# Interface mutations in a nanobody designed against endolysin

Target endolysin: MAKFKLNEQRRAFLDAIAYCEGTDNGRQQTRNHGYDVVVGGSLFSDYSKHPDRLVRLRPGLSSTAAGRYQLLSRYYDVYKKQLGLPDFGPDSQDQIALQQISERKALEDIDAGRIESAVAKCNKTWASLPGSPYGQHTYSMAVFLEQFRKAGGKVAA

Starting nanobody (VHH): QVQLVESGGGMVQPGGSLRLSCAASGFDFSIYSFSWVRRAPGKGPEWVSYINDLGLQTLYADSVKGRFTISRDNAKNTLYLQMNSLKPEDTALYYCARSSGPSSYDDYWGQGTQVTVSS

Structure prediction before any mutation:
């Protein structure tokens, strides 16, 4: 039984995250909406587990990020156990991302359409989100909101 | 320059306690999440514990839950692991690891501090 319900607001928020993370943006090659993307752009095919592939991005910077929401491999076993997940398939990846959003106390904000608030709470989880403090490439709030609305999300007045 | 320096390891009898420290410098400690990871002799790395940037969320491996406590002091740029009720199975080299969250490109490690639990 999945822990989190994936309503329209939550689906739209996840889609906007995937756009910002570069896994589902119309430019990244993917066989399945970014769920099969390894950091750096290569793909994996075995959803039974996190691929745990270390990619050297530049001197002093490496990452094992994989999947639609770019989870680091060392966190997978914890979330798999916490959520009772059978694999690293698309449904499991969505549940992990929703758990991460819940940890930031942003689920209610998303459901209620307080999307700028939700982004501000989540931009330390996904470094590409508006306002993220890590000095990595980020998207503007305007771009995030555009992708959120395009995915069917509703922003509160 | 990013630096993570672990300390506080040593030899201890089964049932004893140790407190590990990880002193951080060269970056804004307060915006990063941290983990403790250990490597036992002849084994690969095993994740031990996690704490988020605000110190409000902590996670533990089942093997240490109830015995170990992760904490952080953002004013001192220091991560801690309080280890109680130590067992021989806890013998390992313990590392602190920095992350800009669980979906980030940054992944820095300290040099490690040795913990040995034996009678």
């Amino acid at each position: 039984m999945a822990k989190f319900k994936l309503n329209e607001q939550r689906r739209a928020f996840l889609d906007a995250i995937a756009y910002c993370e570069g896994t589902d943006n119309g430019r990244q090659q993917t066989r399945n909406h970014g769920y099969d993307v390894v950091v750096g752009g290569s793909l994996f095919s075995d959803y039974s587990k996190h691929p745990d592939r270390l990619v050297r991005l530049r001197p002093g910077l490496s990452s094992t990020a994989a999947g639609r929401y770019q989870l680091l491999s060392r966190y997978y076993d914890v979330y798999k156990k916490q959520l009772g997940l059978p694999d690293f398939g698309p449904d499991s990846q969505d549940q992990i991302a929703l758990q991460q959003i819940s940890e930031r106390k942003a689920l209610e904000d998303i459901d209620a359409g307080r999307i700028e608030s939700a982004v501000a709470k989540c931009n330390k989880t996904w470094a590409s989100l508006p306002g993220s403090p890590y000095g990595q490439h980020t998207y503007s709030m305007a771009v995030f909101l555009e992708q959120f609305r395009k995915a069917g999300g509703k922003v509160a007045a | 320059q990013v630096q993570l320096v672990e300390s506080g390891g040593g030899m201890v009898q089964p049932g004893g306690s140790l407190r590990l420290s990880c002193a951080a410098s060269g970056f804004d400690f307060s915006i990063y999440s941290f983990s403790w990871v250990r490597r036992a002799p002849g084994k690969g790395p095993e994740w031990v514990s996690y704490i988020n940037d605000l110190g409000l969320q902590t996670l533990y491996a089942d093997s240490v839950k109830g015995r170990f406590t992760i904490s952080r002091d953002n004013a001192k740029n220091t991560l801690y692991l309080q280890m109680n009720s130590l067992k021989p199975e806890d013998t390992a080299l313990y590392y602190c690891a920095r992350s800009s969250g669980p979906s980030s490109y940054d992944d820095y490690w300290g040099q490690g501090t040795q913990v040995t639990v034996s009678s």

In the starting model, CDR1 lies against the target's P133–Y134 loop, and CDR2 meets a helical surface bearing target Y75, V78, E103 and R104. CDR3 extends from target L61 and S63 across L72 to T125 and Q136. Residues belong to the nanobody unless assigned to the target, and numbering is sequential along each chain, not by an antibody scheme.

All structures and binding effects described here are computed, not measured. Each step mutates the parent sequence, meaning the best design so far, and is compared with it.

Step 1. S99H/P102Q changes two CDR3 residues. S99 grazes target R74, while P102 rests on target Y75 and T125 and shares a backbone hydrogen bond with target L72. The pair leaves predicted binding about unchanged, and the parent sequence stays. The variant cannot be placed reliably, so contacts do not explain this tolerance.

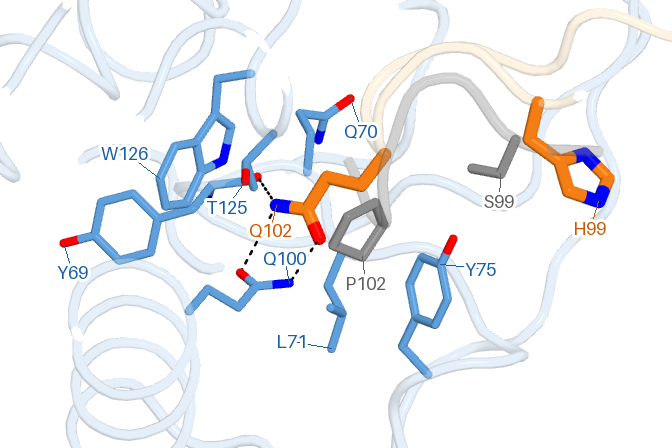
S99H/P102Q near target Q70, Y75, T125 and W126, with old side chains gray, new ones orange and target residues blue. Dashes in these pictures mark polar contacts in a single prediction; a bond that most other predictions lack is treated as absent in the text.

Step 2. D53P replaces a CDR2 aspartate that forms salt bridges with target R104 and K124. The prediction is a setback. No dependable pose emerges, but proline lacks the charge to pair with these basic residues, a likely cause.

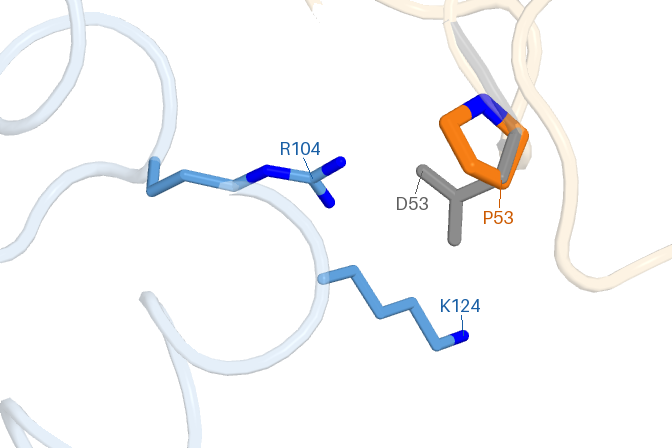
D53P laid onto the parent's pose, with target R104 and K124.

Step 3. I31L/P102R alters P102, seated on target Y75 and T125, and CDR1's I31, which touches target P133 and hydrogen-bonds through its backbone to target Y134. According to the structural model, the pair decreases binding. Its geometry is uncertain; arginine may be too bulky here, but neither mutation is tested alone.

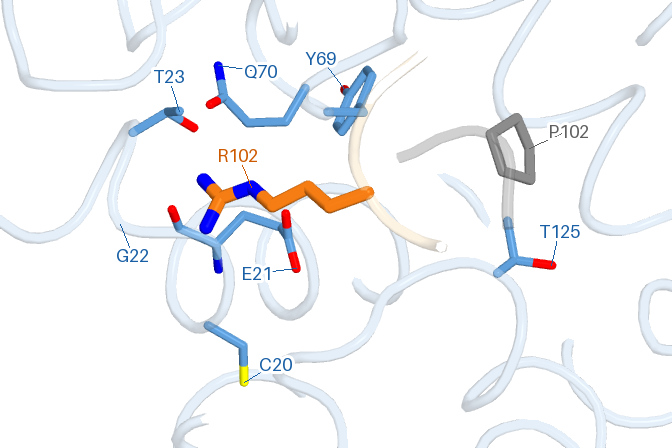
P102R laid onto the parent's pose, near target E21, Y69, Q70 and T125.

Step 4. Y108E puts an acid in place of a CDR3 tyrosine with no persistent target contact. Evaluated computationally, it neither helps nor hurts binding appreciably, and it is not retained. The glutamate also stays clear of the target, suggesting that this position lies outside the interface.

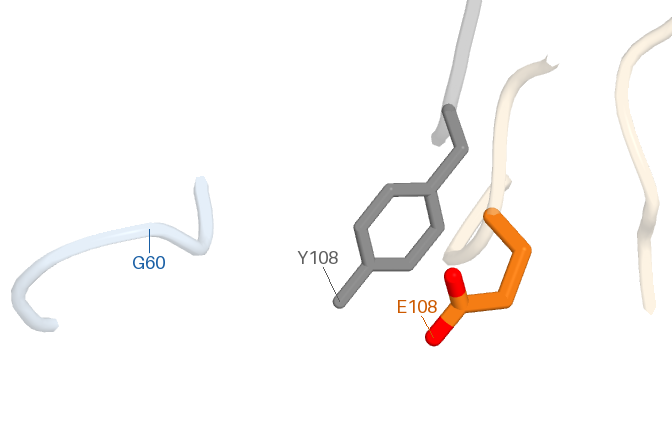
Y108E with target G60.

Step 5. S104D replaces a CDR3 serine that hydrogen-bonds to target Q136. The variant is expected to bind far more strongly and becomes the parent sequence. D104 sits against target S63, T64 and L72, hydrogen-bonds to the backbone and side chain of target T64, and forms a salt bridge with target R74. The pose shifts: Y50 gains contact with target R74 and a hydrogen bond to target Y75, and L54 meets target E103. The salt bridges from D53 to target K124 and D62 to target K81 disappear, as does P102's backbone bond. Anchoring the carboxylate on the target loop probably outweighs these losses.

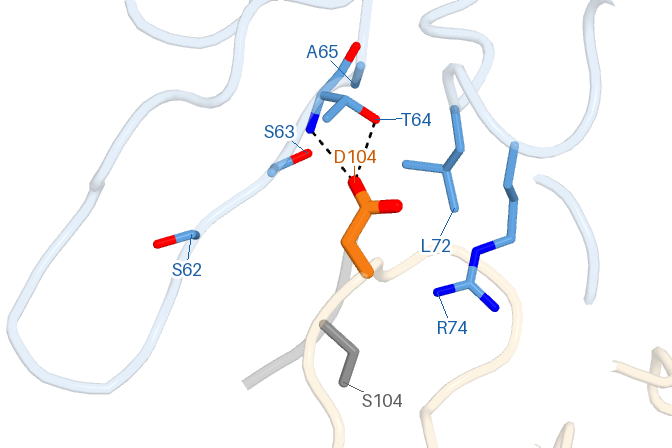
S104D with the old binder laid onto the new pose, near target S63, T64, L72 and R74.

Step 6. D53S removes the carboxylate that still pairs with target R104. It greatly weakens predicted binding. The variant has no trustworthy pose, but setbacks with both serine and proline point to the missing negative charge.

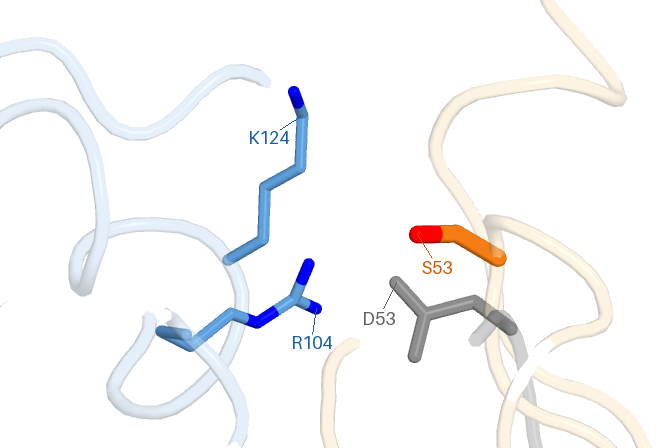
D53S with target R104 and K124.

Step 7. L59Q/S99Y changes a CDR2 leucine lying against target R74 and V78, and a serine now without lasting target contact. The computed result is an improvement, and both mutations are carried forward. Q59 lies along target R74 and hydrogen-bonds to its backbone and side chain, while Y99 bonds to the same arginine. Y105 gains a hydrogen bond to the backbone of target G60, and D104 loses its salt bridge. The new polar partners plausibly suit target R74, although their contributions cannot be separated.

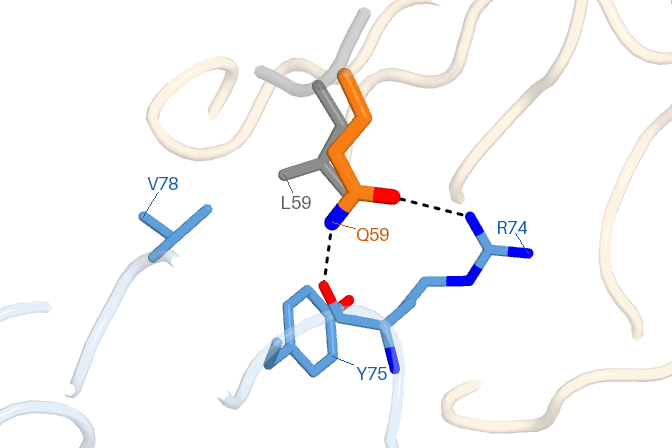
L59Q with target R74, Y75 and V78.

Step 8. Y32M exchanges a CDR1 ring resting on target Y134 for a flexible side chain. In the model, it decreases binding sharply. M32 still touches target Y134, but P102 leaves target T125 and Y105 loses its bond to target G60. The ring may help seat the nanobody so that CDR3 reaches its partners.

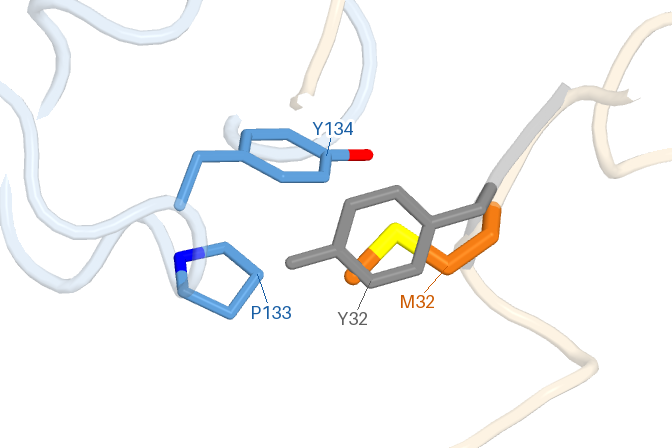
Y32M with target P133 and Y134.

Step 9. Y32L substitutes a branched aliphatic residue for the same tyrosine against target Y134. On evaluation, it hurts predicted binding. L32 keeps that contact and D104 regains its salt bridge with target R74, but Y105 again loses its hydrogen bond. Together, the methionine and leucine results suggest that hydrophobicity alone cannot replace the contact between two aromatic rings.

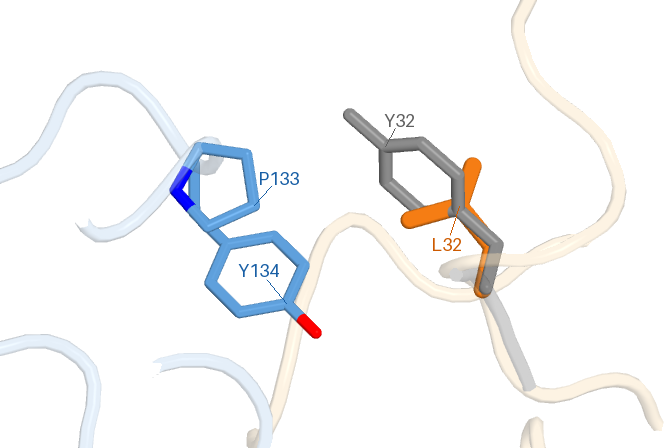
Y32L with target P133 and Y134.

Step 10. L54Q/S103M replaces a CDR2 leucine lying across target E103 and R104, and a CDR3 serine that skims target L72. The variant is expected to bind far more weakly than the parent sequence. Q54 stays against target R104 and hydrogen-bonds to the backbone of target E103. M103 reaches target L61 and Y99 settles against target R74, but P102 loses target T125. Either the loss of leucine's nonpolar surface or a disturbed CDR3 could be responsible.

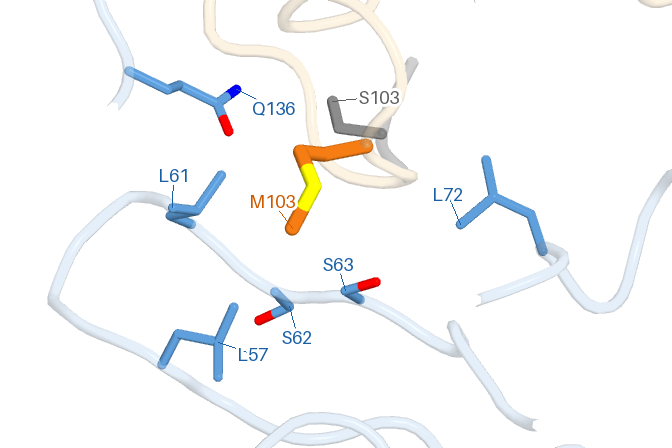
S103M near target L61, S63, L72 and Q136.

Step 11. Q57I changes a CDR2 glutamine nestled against target Y75, V78 and Y79. It strengthens predicted binding and enters the parent sequence. I57 touches the same residues, so the gain probably comes from matching a nonpolar side chain to this largely hydrophobic helical patch.

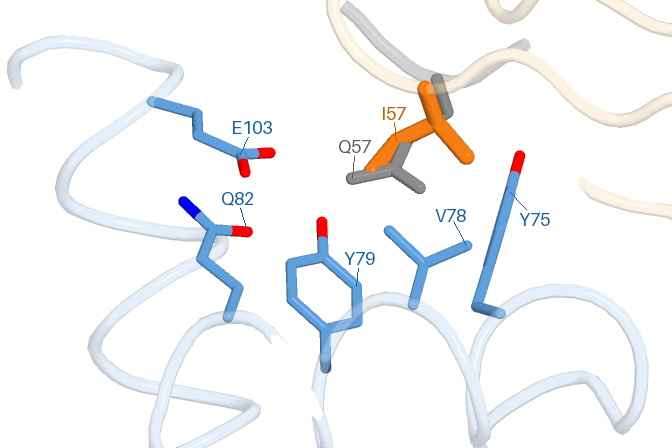
Q57I near target Y75, V78 and Y79.

Step 12. I57R/D107G replaces the isoleucine on that patch and a CDR3 aspartate that does not consistently reach the target. The prediction is a large setback. R57 keeps the packing, hydrogen-bonds to target Y79 and Q82, and forms a salt bridge with target E103. D104 also regains contact with target L72 and its salt bridge with target R74. These added contacts do not explain the result. Partly burying arginine may be costly, or glycine may loosen CDR3.

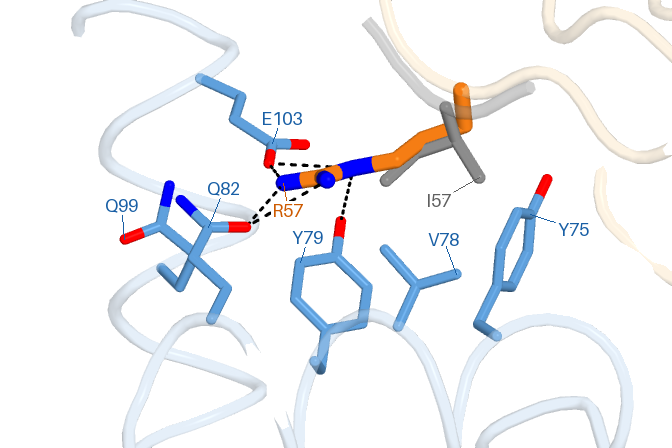
I57R near target Y75, V78, Y79, Q82 and E103.

Step 13. I31L/D104T changes the isoleucine against target K124, P133 and Y134, and the aspartate hydrogen-bonded to target T64. According to the model, binding decreases greatly. L31 preserves the isoleucine's contacts, whereas T104 leaves target S63 and T64 for target L61. S103 and Y105 make new backbone hydrogen bonds to target S63 and S62, respectively, and Y105 no longer rests on target G60. The lost carboxylate is the likelier cause, though it is not isolated.

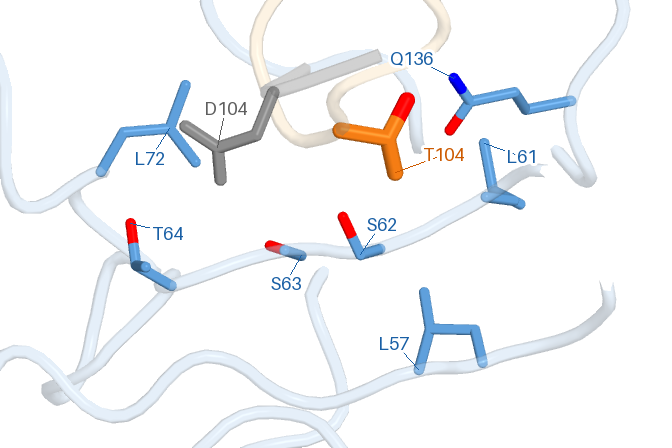
D104T near target L61, S62, S63 and T64.

Step 14. Y50Q replaces a CDR2 tyrosine that lies against target R74 and Y75 and hydrogen-bonds to the latter. In the computed evaluation, it hurts binding severely. Q50 only brushes target R74, and Q59 loses its bond to that side chain. Glutamine apparently lacks the reach and flat surface to fill this space and support its neighbor.

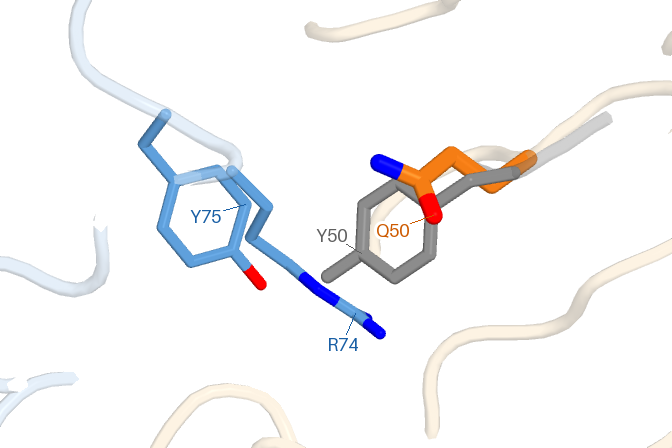
Y50Q with target R74 and Y75.

Step 15. G101Q/D104H enlarges a CDR3 glycine that scarcely contacts target Y134 and replaces the aspartate held at target S63 and T64. The variant is expected to bind much more weakly than the parent sequence. Q101 leans on target Y134, but H104 only grazes target S62 and S63, and P102 parts from target T125. Losing the bonds to target T64 again fits the result, although Q101 may contribute.

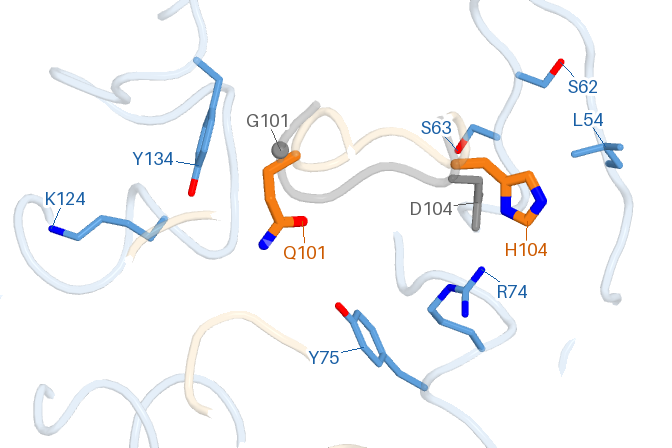
G101Q/D104H near target S62, S63, R74 and Y134.

Step 16. Y99H/P102G replaces the tyrosine bonded to target R74 and the proline set against target T125, A127 and Y134. The pair greatly weakens modelled binding. H99 makes only marginal contact with target R74, as does G102 with target S63, L72 and Q136, while G101 gains a backbone hydrogen bond to target Q136. Lost packing, a more flexible loop and the missing tyrosine bond could all contribute. The neutral S99H/P102Q result, from an earlier parent sequence, cautions against treating proline as indispensable.

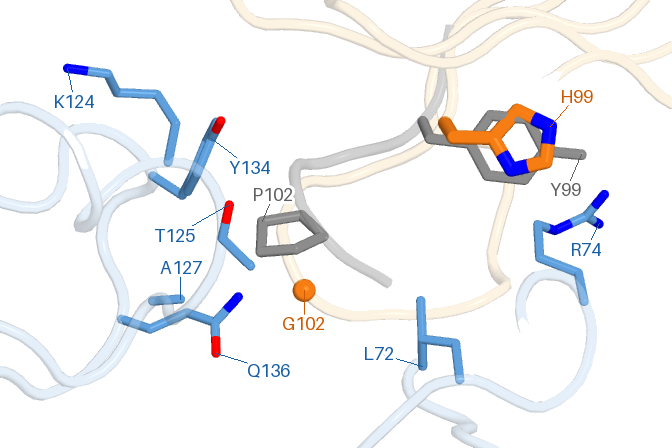
Y99H/P102G near target R74, T125, A127 and Y134.

The best design overall carries Q57I/L59Q/S99Y/S104D. It has a confidently modelled interface and is predicted to bind far better than the starting nanobody.

Final sequence: QVQLVESGGGMVQPGGSLRLSCAASGFDFSIYSFSWVRRAPGKGPEWVSYINDLGLITQYADSVKGRFTISRDNAKNTLYLQMNSLKPEDTALYYCARYSGPSDYDDYWGQGTQVTVSS

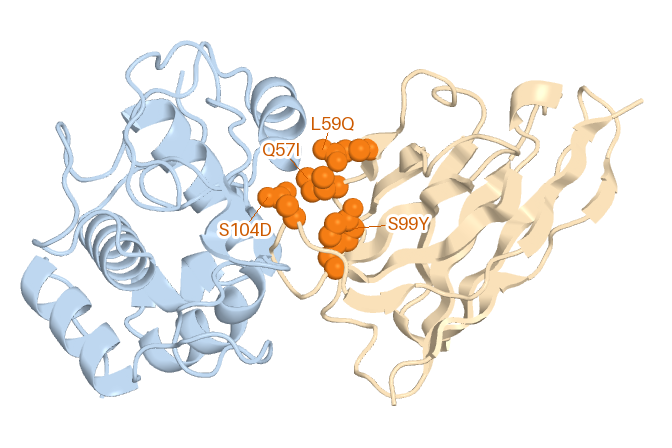
The final complex, with the target pale blue, the nanobody pale orange and side chains that differ from the start as orange spheres.

Against this target, the predictions favor aspartate at two nanobody positions: 104, hydrogen-bonded to target T64, and 53, paired with target R104. They favor tyrosine at 32, against target Y134, and at 50, against target R74 and Y75. Nonpolar isoleucine at 57 suits the target's Y75, V78 and Y79 patch, while Q59 and Y99 together supply hydrogen bonds to target R74. Retaining the packing of L54 and P102 also looks prudent, on the weaker evidence of paired mutations.

The predictions disfavor removing either aspartate or trading the rings at 32 and 50 for nonaromatic side chains. Less certainly, they disfavor arginine at 57, arginine or glycine at 102, and bulkier residues at 101 and 103. Matching each side chain to the local surface appears to matter more than simply adding hydrogen bonds or salt bridges.